# Mutating a minibinder against LYR motif-containing protein 4B

The target is LYR motif-containing protein 4B from Salmonidae.

Target sequence: MAACTAQVLSLYRKLMKESNKFPSYNYRTYALRRVQDAFRANRSVEDPKMVEQLLNQGRDNLDMIRRQVAIGKMYPTQKTIVEG

Starting binder sequence: PSPVRDMMELTVAEYGTIDSPRVKAALARLREVMNGPDFDSPEARDKVLLDVFDAVDEAEEQAA

Predicted structure:
């Protein structure tokens, strides 16, 4: 619980801050909601192996969001294809 | 029990001891949203959480 809480909150903080950088209001709002929903859905997970897998998935998502934000800044008026 | 309230309470518990005026002020605003009519607004909840996260990042940079 305690170690899981600190690591989960730290990842949640990074995901929220990075998602808030999206320039499109609709996409930014969607991304922030998805981060919050994922945190809520996994709040009760206590199995250390499952928590580690979820943290790794979250870190991969953070890297993907960072790349998508960078692409959006290069092409602010262009439709961006957003895929993992 | 509200999952959104749990997330805000966790934020207060984890960052509540940080000796930073900006963190303390941001947590005070987060508590106001938790206990007030703005709790029904997703935008208000997101804003106060992000303000706390910005303040925590600033506090970590100044401690470095």
């Amino acid at each position: 619980m305690a170690a899981c809480t600190a690591q989960v909150l730290s990842l949640y903080r990074k995901l929220m801050k990075e998602s808030n950088k999206f320039p499109s209001y609709n996409y930014r709002t969607y991304a922030l909601r998805r981060v919050q929903d994922a945190f809520r859905a996994n709040r009760s997970v206590e199995d250390p192996k499952m928590v580690e897998q979820l943290l790794n998935q979250g870190r991969d998502n953070l890297d993907m969001i960072r790349r998508q934000v960078a692409i959006g800044k290069m092409y602010p008026t262009q439709k961006t294809i957003v895929e993992g | 029990p509200s999952p959104v309230r749990d997330m805000m309470e966790l934020t207060v518990a984890e960052y509540g001891t940080i000796d930073s005026p900006r963190v303390k002020a941001a947590l005070a605003r987060l508590r106001e949203v938790m206990n007030g009519p703005d709790f029904d607004s997703p935008e208000a909840r997101d804003k106060v959480l992000l303000d706390v996260f910005d303040a925590v990042d600033e506090a970590e940079e100044q401690a470095a």

Every structure described here, and every rise, fall or lack of change in affinity, is a computational estimate rather than a measurement.

## P3W/E60Q

Q: What does P3W/E60Q do to the starting binder?

A: Predicted affinity holds steady. In helix 1, binder P3 rests against target R40, and the larger tryptophan also reaches Q36 and R43. In helix 3, neutral Q60 trades a salt bridge with target R13 for a hydrogen bond. The effects may offset each other. The start remains the parent sequence, the best design so far.

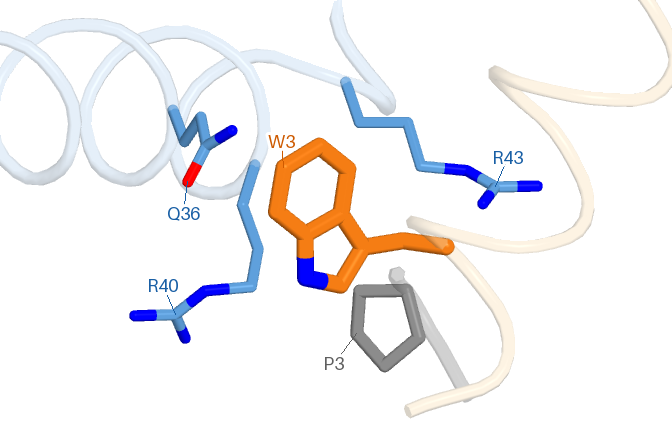
P3W beside target Q36, R40 and R43, with the old side chain gray, the new one orange and target residues blue. In every panel, a dashed line is a polar contact in that particular model; the description keeps to bonds found in a majority of the models.

## P1S/T11V

Q: How does P1S/T11V fare?

A: Predicted affinity rises, and both mutations enter the parent sequence. Binder position 1, in a loop, makes no lasting target contact, while position 11 in helix 1 only grazes target L9, before and after. Valine may suit that leucine better than polar threonine does, but neither mutation is tested alone.

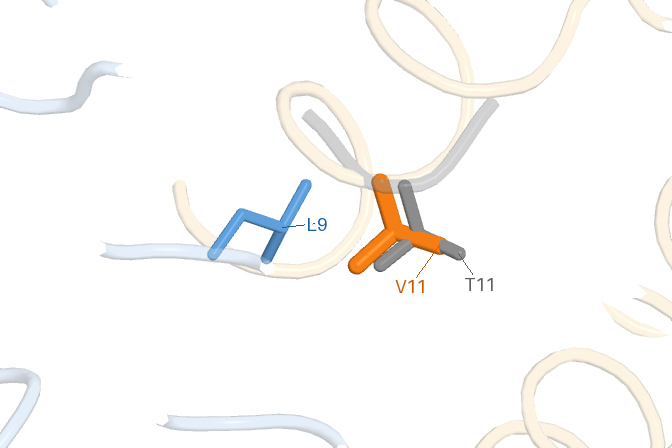
T11V beside target L9.

## Y15R

Q: What follows from Y15R in helix 1?

A: Predicted affinity falls sharply. Binder Y15 lies against target L9 and hydrogen-bonds to R13. The variant cannot be placed reliably, but arginine plausibly sacrifices the ring's packing while bringing positive charge near target R13.

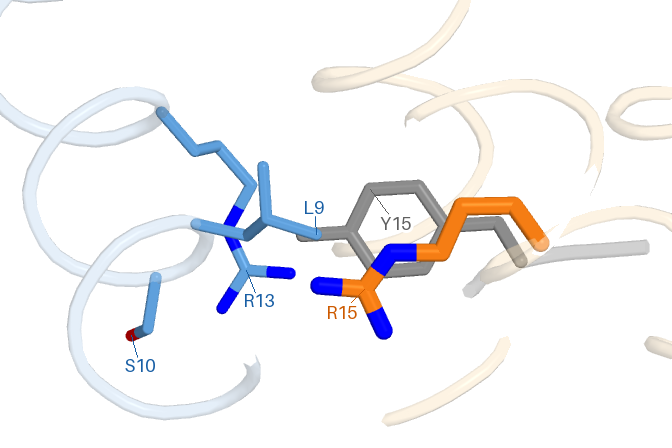
Y15R with target L9, S10 and R13.

## L10A

Q: Does L10A, in helix 1, make a difference?

A: Predicted affinity is essentially unchanged. Binder L10 leans on target F39, whereas alanine just brushes L9 and R43. The leucine's contact appears dispensable, though the parent sequence retains it.

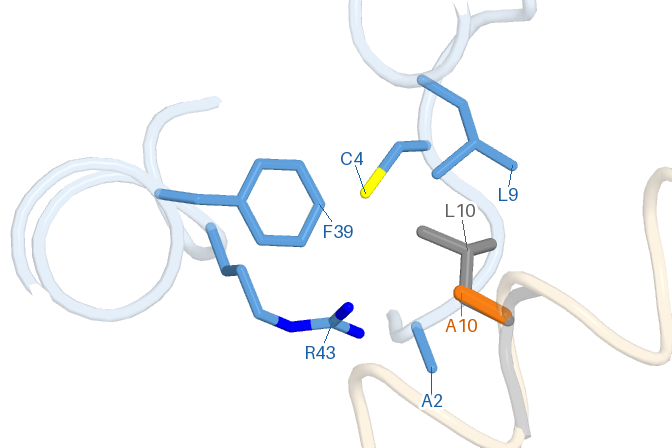
L10A with target residues including L9, F39 and R43.

## F53V

Q: What happens with F53V in helix 3?

A: There is a large decrease in predicted affinity. Binder F53 nestles against target Y12, R13, M16 and K17. Valine is probably too small to cover that surface, although no dependable bound structure emerges to show it.

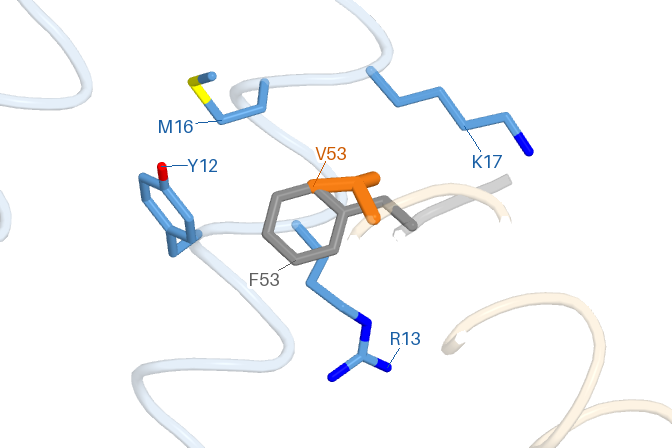
F53V among target Y12, R13, M16 and K17.

## E9N

Q: How does the binder respond to E9N?

A: Predicted affinity stays level, so the mutation is not kept. Neither side chain at this helix 1 position engages the target consistently, which may explain why losing the charge matters little.

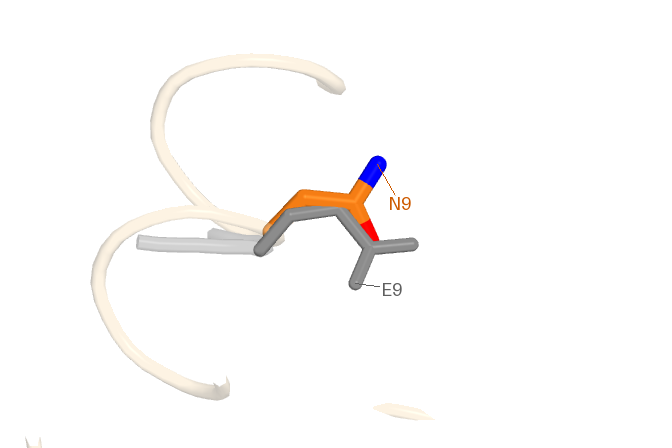
E9N, with no target residue near enough to draw.

## L10Y

Q: What about an aromatic ring, with L10Y?

A: Predicted affinity barely moves, and leucine stays. Binder Y10 hydrogen-bonds to target T5, including its backbone, and touches T5, L9 and F39. Other contacts disappear, among them a salt bridge from binder D46 to target R33, possibly cancelling any benefit.

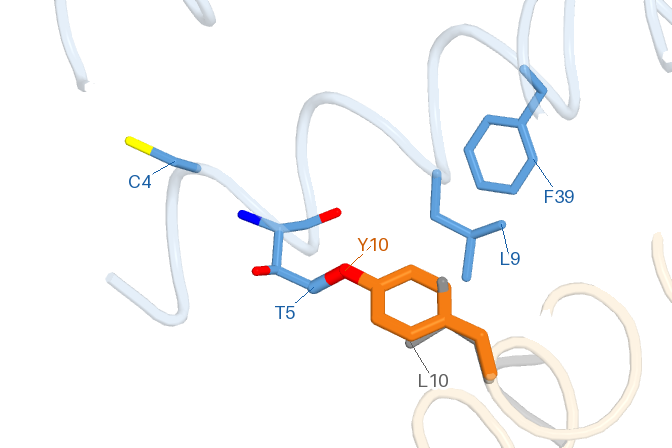
L10Y near target C4, T5, L9 and F39.

## P42Q

Q: What is the effect of P42Q in helix 3?

A: The trial is neutral for predicted affinity, and proline remains. Binder P42 hardly reaches target R33, while glutamine hydrogen-bonds to it and to the backbone of target T29. Again, new bonds coincide with losing the bridge between binder D46 and target R33.

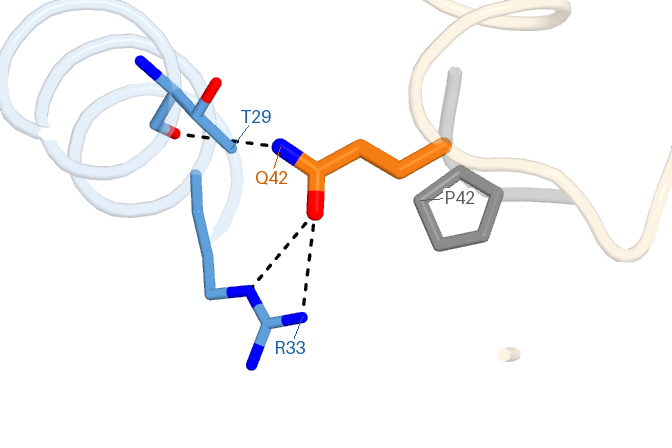
P42Q beside target T29 and R33.

## V4T

Q: How does V4T, in helix 1, compare with the parent sequence?

A: Predicted affinity increases, and V4T is carried forward. Both side chains merely skim target R40. Packing against target R43 shifts from binder D6 to P3, which does not clearly explain the gain.

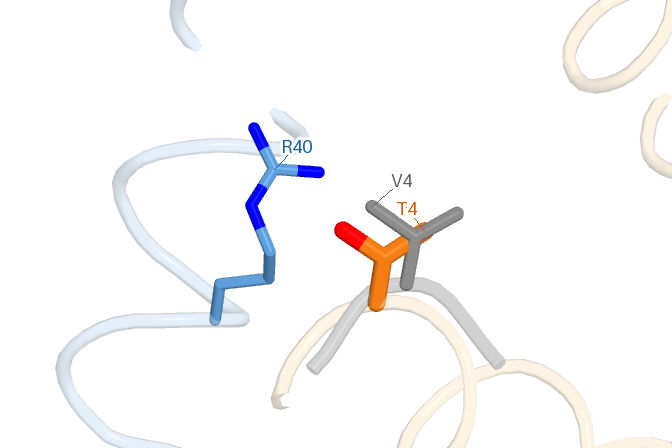
V4T near target R40.

## D6S/L49M

Q: What comes of D6S/L49M, in helices 1 and 3?

A: Predicted affinity is about the same, and neither mutation is adopted. Serine gives up binder D6's salt bridge with target R43, and methionine loses binder L49's faint contact with target Y12 and Q36. These interactions seem nonessential, unless one mutation compensates for the other.

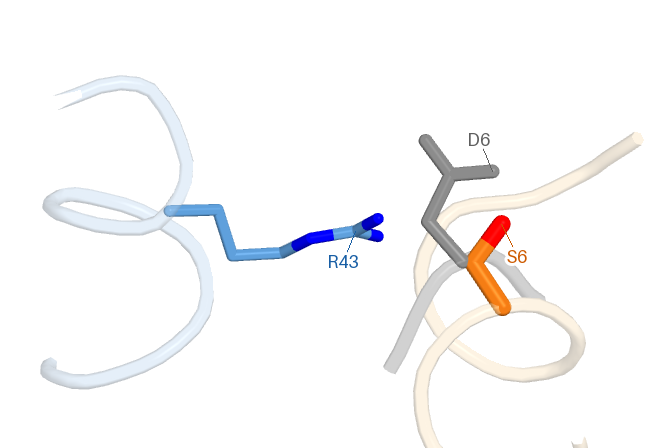
D6S beside target R43.

## F53Q

Q: Where does F53Q leave the binder?

A: Predicted affinity falls steeply, and the model finds no trustworthy placement. Glutamine is longer than valine but polar. Together, these variants suggest that the surface around target M16 favors a broad hydrophobic ring.

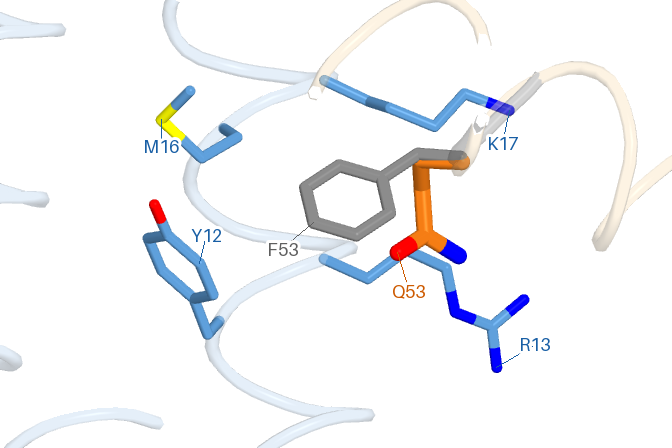
F53Q laid onto the parent sequence's pose, with target Y12, R13, M16 and K17.

## M7W

Q: What does M7W do in helix 1?

A: Predicted affinity decreases. Binder M7 contacts target Y12 and F39. Tryptophan keeps both, reaches target L9 and R43, and hydrogen-bonds to Y12. The added contacts do not explain the decline; perhaps the rigid ring fits less comfortably than flexible methionine.

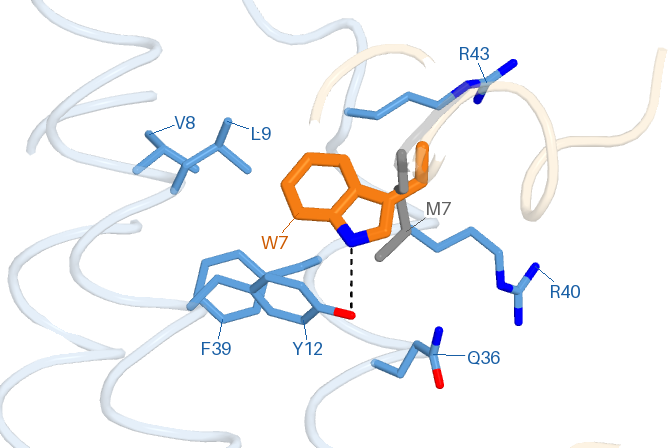
M7W among target residues including L9, Y12, F39 and R43.

## T4E

Q: How does an acidic side chain fare with T4E?

A: Predicted affinity falls. Like threonine, glutamate makes only glancing contact with target R40, forming no salt bridge despite the opposite charge. Binder L10 newly meets target T5, but the contacts leave the decrease unexplained.

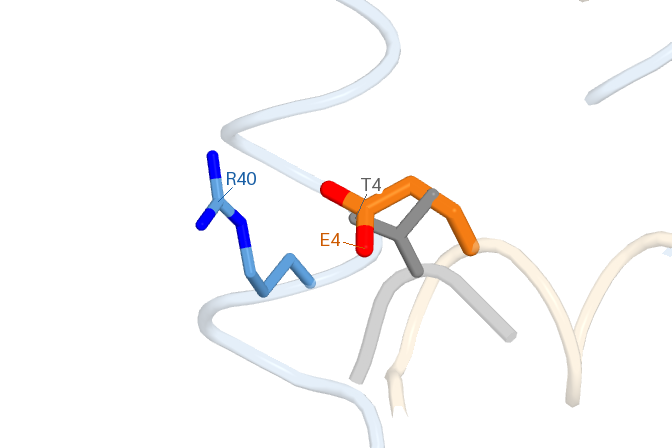
T4E near target R40.

## L10V

Q: What is the result of L10V?

A: Predicted affinity rises, and valine joins the parent sequence. By this trial, binder L10 only grazes target L9, whereas V10 sits against L9 and F39. Binder P3 also gains contact with target D37, and binder T4 hydrogen-bonds to target Q36. Since alanine and tyrosine are neutral in an earlier parent sequence, valine's compact branched shape may seat helix 1 better.

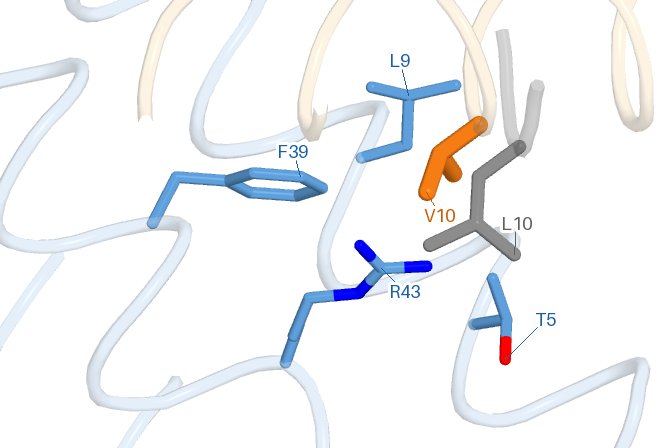
L10V with target T5, L9, F39 and R43.

## S2E/M7K

Q: What happens when helix 1 receives S2E/M7K?

A: Predicted affinity decreases greatly. Binder position 2 loses its light touch on target R40. Binder M7 now lies against target M16, Q36 and F39; lysine retains F39 and hydrogen-bonds to Q36 but loses M16. The recently gained contacts of binder P3 and T4 vanish too. Charge in a hydrophobic patch could be costly, though neither mutation is isolated.

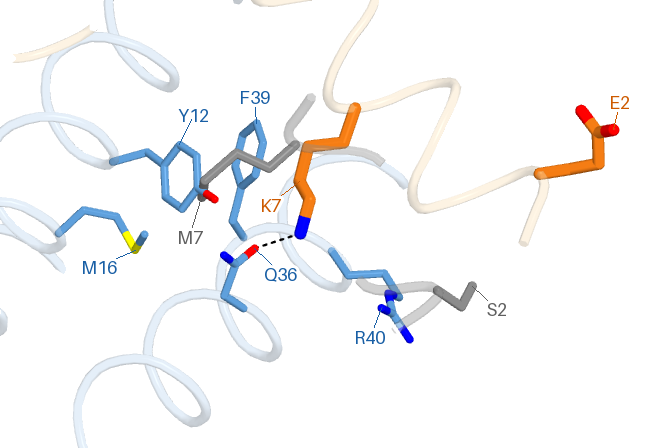
S2E/M7K with target Y12, M16, Q36, F39 and R40.

## E9Y/V56W

Q: How does E9Y/V56W turn out?

A: The pair brings a large fall in predicted affinity. Binder position 9 still makes no stable contact. In helix 3, W56 meets target R13 as valine does, but binder E60 loses its salt bridge to that arginine, and binder P3 leaves target D37. Crowding by tryptophan is plausible, but E9Y may contribute.

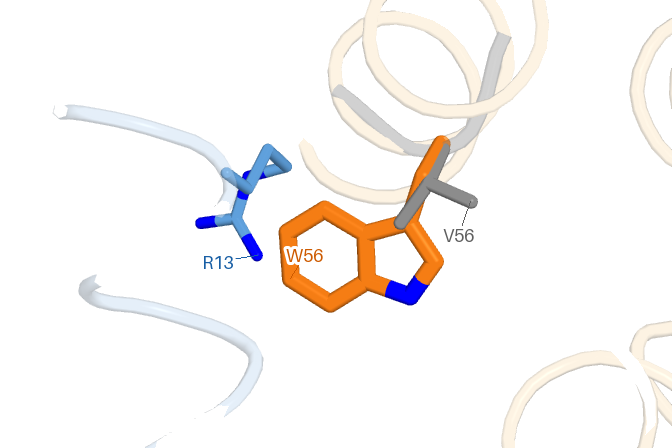
V56W beside target R13.

## E60D

Q: Does E60D change anything?

A: Predicted affinity falls markedly. The shorter aspartate still forms a salt bridge with target R13, yet binder P3 and T4 lose contact with target D37 and Q36, respectively. Keeping the bridge with less reach might shift the binder, though the local contact alone offers no explanation.

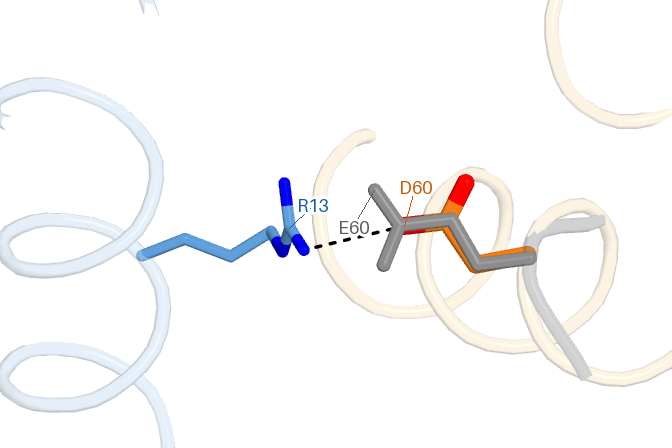
E60D beside target R13.

## P1S/V4T/L10V/T11V

The best design overall carries P1S/V4T/L10V/T11V. Its predicted affinity is far above that of the start, and its interface is modelled with confidence.

Final binder sequence: SSPTRDMMEVVVAEYGTIDSPRVKAALARLREVMNGPDFDSPEARDKVLLDVFDAVDEAEEQAA

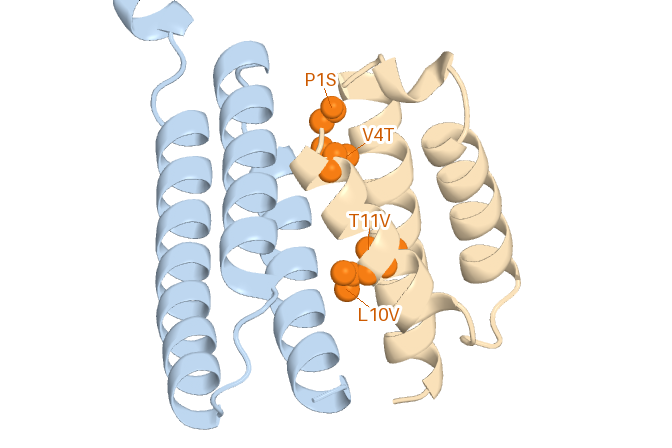
The final complex, with the target pale blue, the binder pale orange and side chains that differ from the start as orange spheres.

## What this target wants from a binder

The predictions favor a hydrophobic center: binder F53's ring against target R13, M16 and K17, flexible M7 against target M16 and F39, and compact valines at positions 10 and 11 against target L9. Position 11's contribution is not isolated. Tyrosine suits binder position 15, where it combines packing on target L9 with a hydrogen bond to R13.

Alongside, acidic binder residues D54, D57 and E60 pair with the target's basic R13 and K17 patch. Only position 60 is varied: glutamate is strongly preferred to aspartate, while glutamine is tolerated alongside P3W, so reach may matter more than charge. At binder position 4, threonine is favored over valine and glutamate, and ultimately hydrogen-bonds to target Q36.

The predictions argue against small or polar replacements for binder F53, arginine at 15 and tryptophan at 7. Paired mutations also cast doubt on lysine at 7 and extra bulk at 56. Added hydrogen bonds alone, as with L10Y and P42Q, need not raise predicted affinity.